The target is a DUF6194 domain-containing protein from Micromonosporaceae.

Target sequence: MAEPQSPTADEIAGRILALPGVELLVASKESSAPEVAWGWRFFYVGPDRRLPFATIGESDMAGFDEESRLHRPGVFRLNLDVGRREFARLFGYPPAESDDRRASVDVSVLDEVLPHPVYGTAAWACVLNPGPRSLAEVERLIAYAHQRAQERHRRTSDRRST

Starting minibinder sequence: YDPNDDDDGDGDYAADYFIYLFQMFFFSIIAFWPKFNNPEGFKMLFDFLDETEKEVIKKFKQGEISKDKFKELMIQIARARRKVKYLESQ

In silico complex, binder last:
């Protein structure tokens, strides 16, 4: 079978989970997460569950995050903490301007690197259903967000060890 | 957030800290929901937002946060309150 040009959410999740030190939280009733987030996947380096570097959503978070229209069948959004410098490189403006520019960006478009509709001001980017146009950039961004998370984890571990 | 991780910041490091604090706030609610899903827990969440707002205003008055970053942080605090209210109403 020919290799897919548009990987599924599970395929992307598997690649992220295979990176060094990555742990996964699936928001669900069983993990005691709030219902608005059920089905969402949160990826971390290390045990600190307050600092994911990537998330994958396949449904809207009612009241929280609905602008990407993730209710559409087969649509998912990969979200990445790319940091201030990379955010500015990607979009041509700093994260602080993300809210002012919200109306000029359609955050429901597939296969395009976009500012995160909620956390763009925190230097998060996102891509719905990465495909031929975005996949190479997405793979680079996953590696970069993971590298940033590894460094953050290393520094936190060093502080505790002292 | 660690300012040493910021490779191109505009020198507004106090604001960058608060921006990361707000994303951590939301993710903490997700990760530790049983701790927060009770009346005492919601009070803790609102108190945290109130104290954070006071600290943001203090840093702005001290000149440690630019006008643009201050405006953004106040918007994020208001959004966080609405999210906590939504969760409380469920």
């Amino acid at each position: 079978m020919a290799e897919p040009q548009s990987p599924t959410a599970d395929e992307i999740a598997g690649r992220i989970l295979a990176l060094p030190g990555v742990e996964l939280l699936v928001a669900s009733k069983e993990s005691s997460a709030p219902e608005v987030a059920w089905g969402w996947r949160f990826f971390y380096v290390g045990p600190d569950r307050r600092l994911p570097f990537a998330t994958i959503g396949e449904s809207d978070m009612a009241g929280f995050d609905e602008e990407s229209r993730l209710h559409r069948p087969g649509v998912f959004r990969l979200n990445l903490d790319v940091g201030r410098r990379e955010f500015a490189r990607l979009f041509g403006y700093p994260p602080a301007e993300s809210d002012d520019r919200r109306a000029s960006v359609d955050v429901s478009v597939l296969d395009e690197v976009l500012p995160h509709p909620v956390y763009g001001t925190a230097a998060w980017a996102c891509v719905l259903n990465p495909g031929p146009r975005s996949l190479a950039e997405v793979e680079r961004l996953i590696a970069y967000a993971h590298q940033r998370a590894q460094e953050r984890h290393r520094r936190t571990s060093d502080r505790r060890s002292t | 957030y660690d300012p040493n991780d910021d490779d191109d910041g505009d020198g507004d490091y106090a604001a960058d800290y608060f921006i990361y604090l707000f994303q951590m706030f939301f993710f903490s609610i997700i990760a530790f929901w049983p701790k927060f899903n009770n009346p005492e827990g919601f009070k803790m969440l609102f108190d945290f937002l109130d104290e954070t707002e006071k600290e943001v205003i203090k840093k702005f008055k001290q000149g440690e946060i630019s006008k643009d970053k201050f405006k953004e942080l106040m918007i994020q605090i208001a959004r966080a309150r609405r999210k906590v209210k939504y969760l409380e109403s469920q």

All structures and binding outcomes described here are computational predictions, and none comes from an experiment.

## Trial 1: A15G, P34H and Q76M

With A15G, P34H and Q76M, the binder is predicted to hold the target far less firmly than the starting sequence, which remains the working design. In binder helix 1, A15 has no steady partner and P34 rests against target S32; in helix 3, Q76 grazes target T121. The mutant cannot be placed reliably on the target. Glycine may weaken the helix, or histidine may fit poorly beside S32, but the three effects cannot be separated.

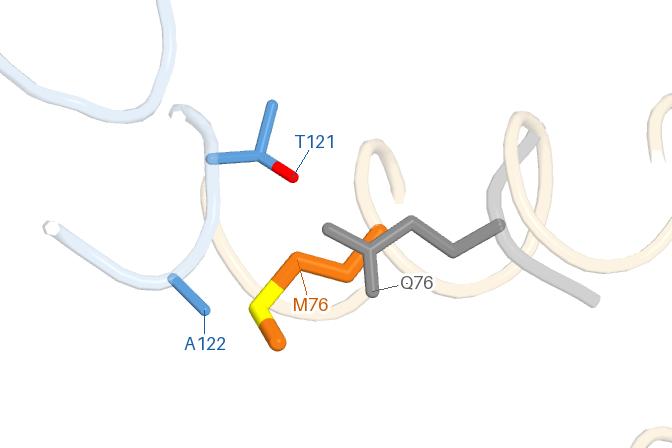
Q76M near target T121 and A122, with the old side chain in gray, the new one in orange and target residues in blue. Dashes in these pictures mark polar contacts in a single prediction; the discussion ignores those that don't recur across predictions.

## Trial 2: F26P

F26P likely makes the binder a far looser one than the working design, and it is discarded. Binder F26, in helix 1, lies against target M61, F64 and Y119, whereas the proline variant yields no dependable complex. Proline lacks the amide hydrogen needed for helical hydrogen bonding, so the cause may be a distorted helix rather than the missing ring.

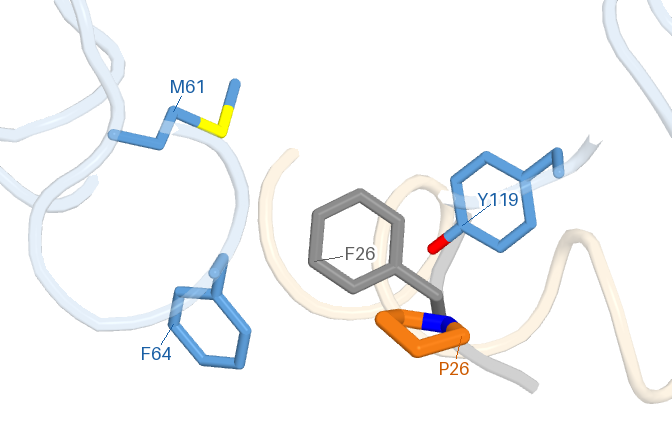
F26P beside target M61, F64 and Y119.

## Trial 3: D8L, Y20F and I75S

Should D8L, Y20F and I75S be made, recognition of the target is expected to continue essentially unaltered. Binder loop residue 8 gives up its packing and backbone hydrogen bond with target R85. Meanwhile, binder F20 gains contact with target L51, and binder D7 forms a salt bridge to target R148. Position 75 has no steady partner in either form. The gains and losses may cancel, and the working design is unchanged.

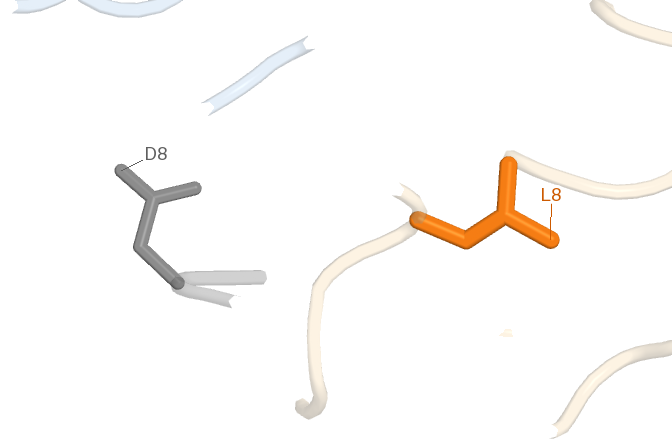
D8L, with the old binder laid onto the new pose and no target residue close enough to be drawn.

## Trial 4: W33V

When introduced into this binder, W33V severely impairs predicted binding, so W33 stays. This helix 1 tryptophan covers the target loop formed by S32, A33 and P34. With valine, the binding arrangement becomes uncertain. A small branched side chain probably cannot replace the broad, flat surface that an indole ring presents to a loop.

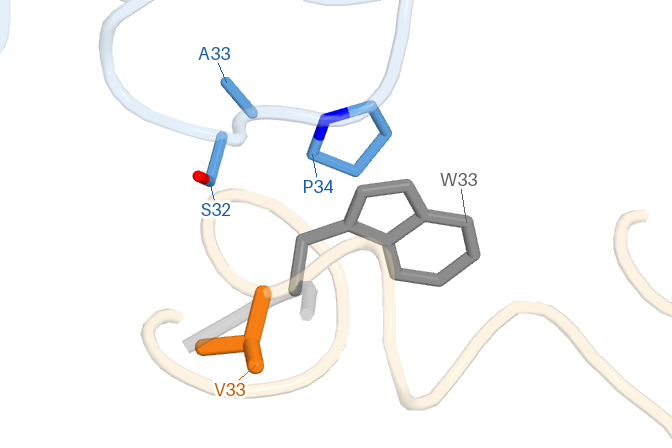
W33V beside target S32, A33 and P34.

## Trial 5: D7N and A31I

Introduced into the working design, D7N and A31I produce a loss in computed binding, and neither is kept. Binder D7 is a loop residue with no stable contact, while A31 in helix 1 sits against target R49. Isoleucine branches close to the backbone and may be awkward here, but the mutant has no trustworthy pose to show this, and removing the charge at position 7 could also matter.

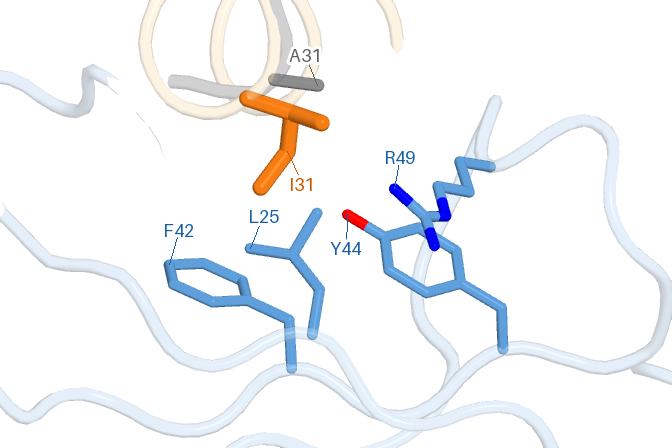
A31I among target L25, F42, Y44 and R49.

## Trial 6: W33Y

With W33Y, the binder is expected to hold the target less firmly, and the mutation is set aside. Whether tyrosine keeps any of tryptophan's packing on target S32, A33 and P34 is unclear, because the complex is poorly defined. The penalty is smaller than with valine, which suggests that a single aromatic ring supplies part of the surface this loop needs.

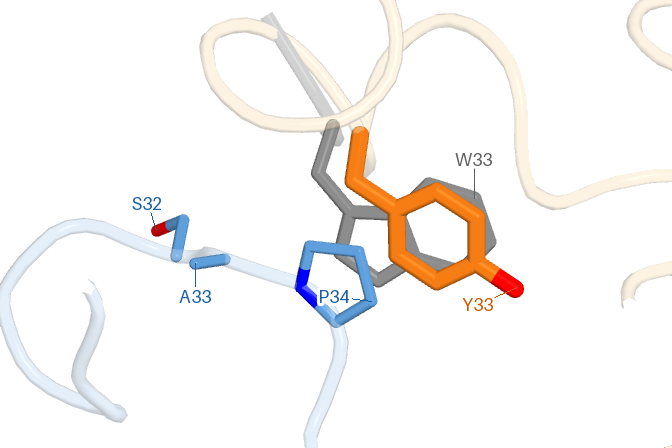
W33Y next to target S32, A33 and P34.

## Trial 7: I30F

I30F is predicted to give a looser binder than the working design, which keeps I30. This helix 1 isoleucine nestles against target P34 and F42, and no convincing placement emerges for the mutant. Both side chains are hydrophobic, so the likely difficulty is shape: the larger, rigid ring may not fit the space.

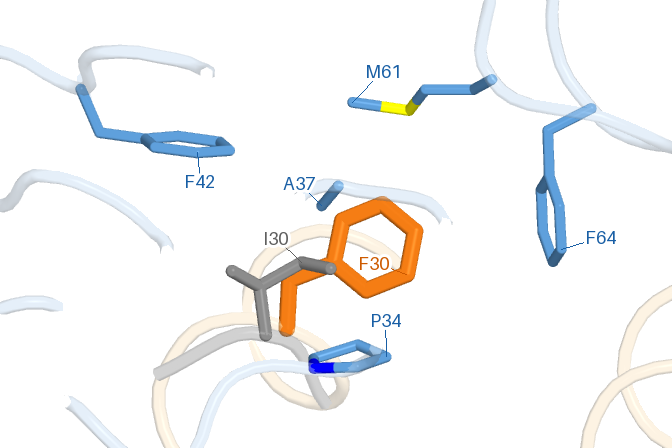
I30F among target P34, A37, F42, M61 and F64.

## Trial 8: E72I

Should E72I be made, recognition of the target is predicted to improve greatly. Binder E72, in helix 3, holds a negative charge close to the negative charge of target D99. Isoleucine removes that pairing and packs against target A96. Relief of repulsion and the new nonpolar contact probably both contribute. E72I enters the working design.

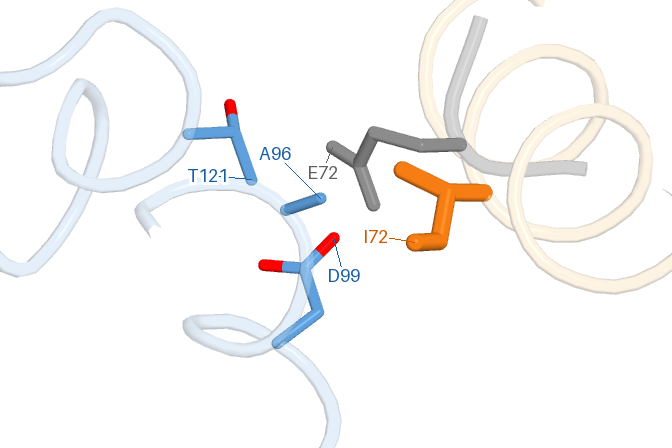
E72I near target A96, D99 and T121.

## Trial 9: I75K

When introduced into this binder, I75K has no appreciable effect on modelled binding and is not adopted here. Binder I75, in helix 3, makes no lasting contact, and lysine only brushes target D100. Although the charges are complementary, no salt bridge forms, which may explain the indifference.

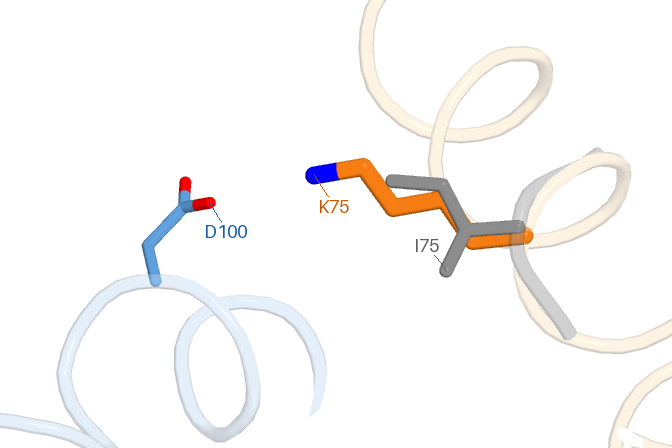
I75K near target D100.

## Trial 10: I30E

Introduced into the working design, I30E produces a large loss in predicted binding and is rejected. Isoleucine offers a hydrocarbon surface to target P34 and F42, whereas the glutamate variant has no reliable bound structure. Burying a carboxylate among nonpolar groups strips it of water without compensation. Taken with I30F, this suggests that the site dislikes extra bulk and dislikes negative charge even more.

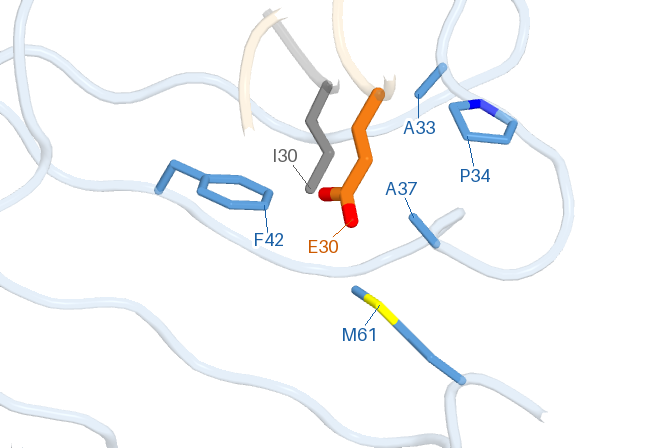
I30E among target A33, P34, A37, F42 and M61.

## Trial 11: F27M

With F27M, the modelled binder holds the target much less firmly, so F27 is retained. From helix 1, its ring contacts target F42, R50, P52, Y119 and W124. Methionine still reaches F42, P52 and Y119 but loses R50 and W124. Hydrophobicity alone appears insufficient, since a slim, flexible chain fills this largely aromatic pocket less completely than a ring does.

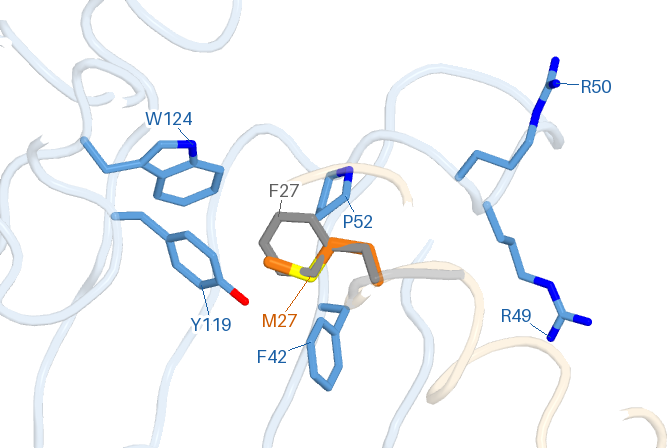
F27M among target F42, R49, R50, P52, Y119 and W124.

## Trial 12: D16N and K83F

D16N and K83F are predicted to make the binder tighter, and both join the working design. In helix 1, D16 has a salt bridge to target R84, which asparagine scarcely reaches. In helix 3, F83 keeps the contact that lysine makes with target F64 and adds V36.

Other contacts shift as well. Binder R79 trades its salt bridge to target D99 for packing on F64 and V118, and binder I72 gains target T121. Binder Q23 and F27 lose contact with target A122 and Y119, respectively. Better nonpolar packing along helix 3 plausibly outweighs the losses, although neither mutation is tested alone.

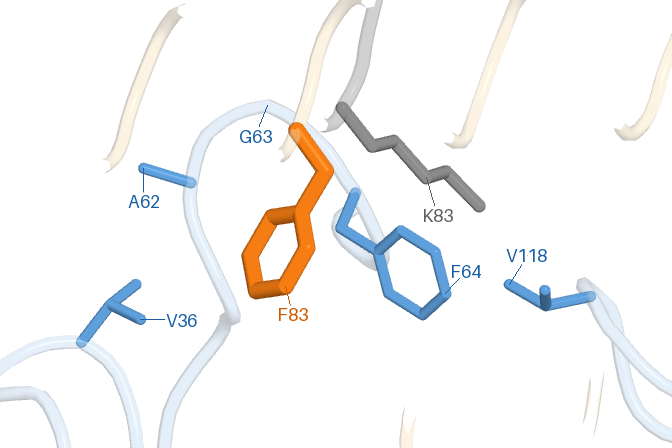
K83F among target V36, A62, G63, F64 and V118.

## Trial 13: Q76N, R79K and Y86F

Should Q76N, R79K and Y86F be made, predicted recognition stays about the same, and none is carried forward. All lie in binder helix 3. The shorter N76 loses a hydrogen bond to target T121, K79 leaves target F64 and V118 for a glancing approach to D99, and F86 preserves the packing on target V36 and A62. New hydrogen bonds from binder D8 to the backbone of target R84 and R85 may offset the losses.

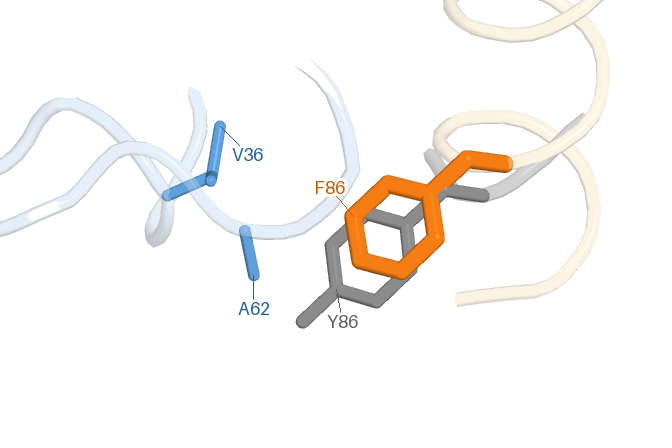
Y86F beside target V36 and A62.

## Trial 14: D6E, A31L and K71Q

When introduced together, D6E, A31L and K71Q have little effect on computed binding, and the working design stands. Binder D6 pairs with target R148 and R155 and leans on R152, whereas E6 pairs with R85 instead. Binder L31 keeps the contact with target R49, and Q71 loses a marginal one with target D100.

Binder F27 and S28 lose target R50, but binder Q23, F27 and R79 gain contacts with target A122, L51 and the F64 backbone, respectively. The acidic loop seems able to exchange one arginine partner for another, and position 31 accepts leucine, at least in this combination.

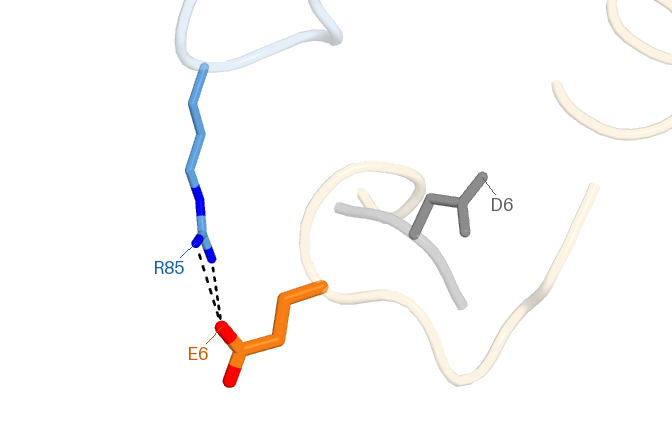
D6E near target R85, with the old binder laid onto the new pose.

## Trial 15: F22L, D68I and I75K

Introduced into the working design, F22L, D68I and I75K produce a gain in predicted binding, and all three are kept. Binder residues 22 and 75 only skim target Y119 and D99, respectively, both before and after. Binder D68 has no steady partner, while I68 lightly touches target A96 and D100. Elsewhere, binder R79 gains a hydrogen bond to the backbone of target F64, and binder K69 loses its packing on target A96.

These small changes do not fully explain the gain. Removing an acid and adding a base may suit the acidic target pair D99 and D100, although I75K alone makes no clear difference in trial 9.

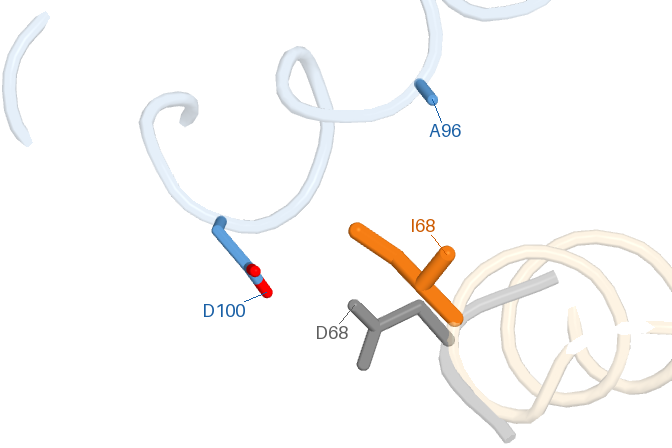
D68I near target A96 and D100.

## Trial 16: F26N

With F26N, the binder is predicted to hold the target about as firmly, and F26 stays. Asparagine gives up the ring's packing on target M61 and Y119, but remains against F64 and hydrogen bonds to Y119. Binder I30 and F27 take up packing on M61 and Y119, respectively, and binder Q76 bonds to the backbone of target V118. This tolerance supports the inference that proline's penalty in trial 2 arises from its effect on the helix.

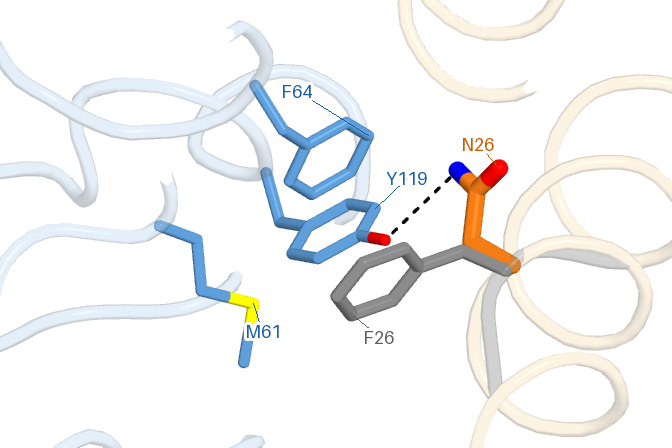
F26N beside target M61, F64 and Y119.

## Trial 17: A31Y, I68M and F83V

A31Y, I68M and F83V are expected to make the binder looser than the working design, and they are dropped. Binder Y31 adds target L25 to its contact with R49, and binder M68 and K69 settle against target A96. However, binder V83 keeps only target F64, losing V36, and binder S28 loses target R50. A need for a large side chain at position 83 would agree with trial 12, but tyrosine at position 31 could also disturb the seating of helix 1.

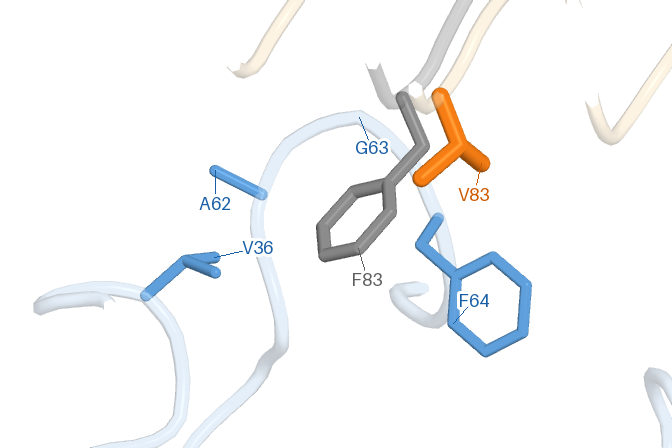
F83V near target V36, A62, G63 and F64.

## Trial 18: R82K

Should R82K be made, recognition of the target is predicted to continue much as before, and R82 remains. Either side chain carries a positive charge and, from binder helix 3, makes only slight contact with target G63. Binder D7 gains packing and a salt bridge with target R85, without evident benefit.

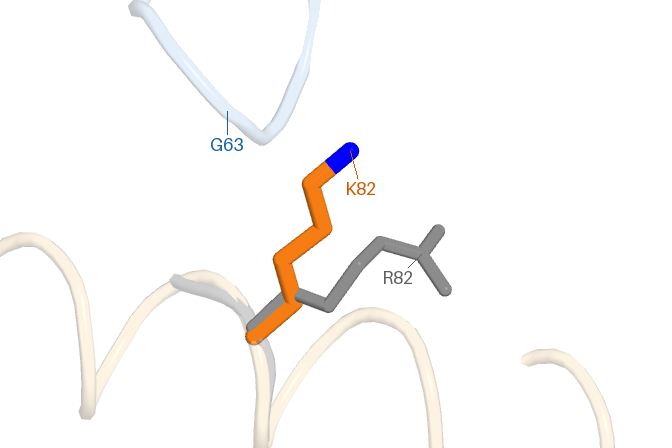
R82K near target G63.

## What the target wants from a binder

The best design overall is that of trial 15. It carries D16N, F22L, D68I, E72I, I75K and K83F, has a confidently modelled interface, and is predicted to bind far better than the starting sequence.

Final sequence: YDPNDDDDGDGDYAANYFIYLLQMFFFSIIAFWPKFNNPEGFKMLFDFLDETEKEVIKKFKQGEISKIKFKILMKQIARARRFVKYLESQ

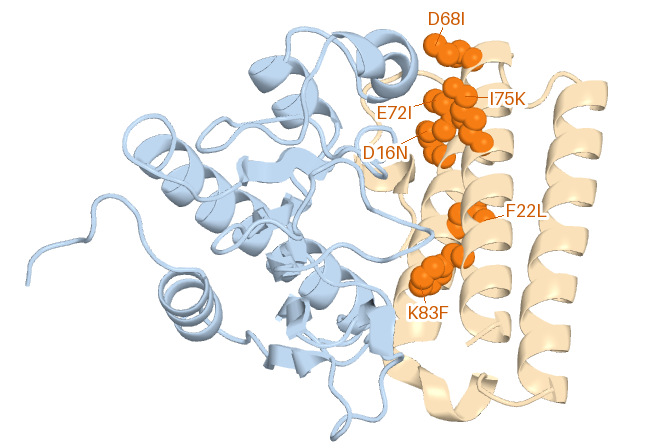
The whole final complex, with the target in pale blue, the binder in pale orange and side chains that differ from the start as orange spheres.

The predictions favor an intact binder helix 1 with well-matched hydrophobic side chains: phenylalanine at 27 against target F42, R50, P52 and W124, isoleucine at 30 against target P34, A37 and F42, and tryptophan at 33 across the target loop from S32 to P34. Position 26 accepts either phenylalanine or a hydrogen-bonding asparagine. Alanine suffices at 31, where leucine appears tolerated, while isoleucine and tyrosine occur only in poorer combinations. Binder I19, Q23 and M24 also sit in the interface, with Q23 hydrogen bonding to target W124, but no trial varies them.

On helix 3, the predictions favor a nonpolar residue at 72 against target A96 and T121, the clearest gain from a single mutation. With less certainty, because the mutations come in groups, they favor phenylalanine at 83 against target V36 and F64, and an uncharged residue at 68. Either aromatic ring tried at 86 covers target V36 and A62, and rearranging the salt bridges of the binder's acidic loop brings no evident advantage.

The changes to avoid, according to the predictions, are proline at 26, methionine in place of the ring at 27, an acid or a bulky ring at 30, a smaller side chain at 33, and negative charge facing target D99.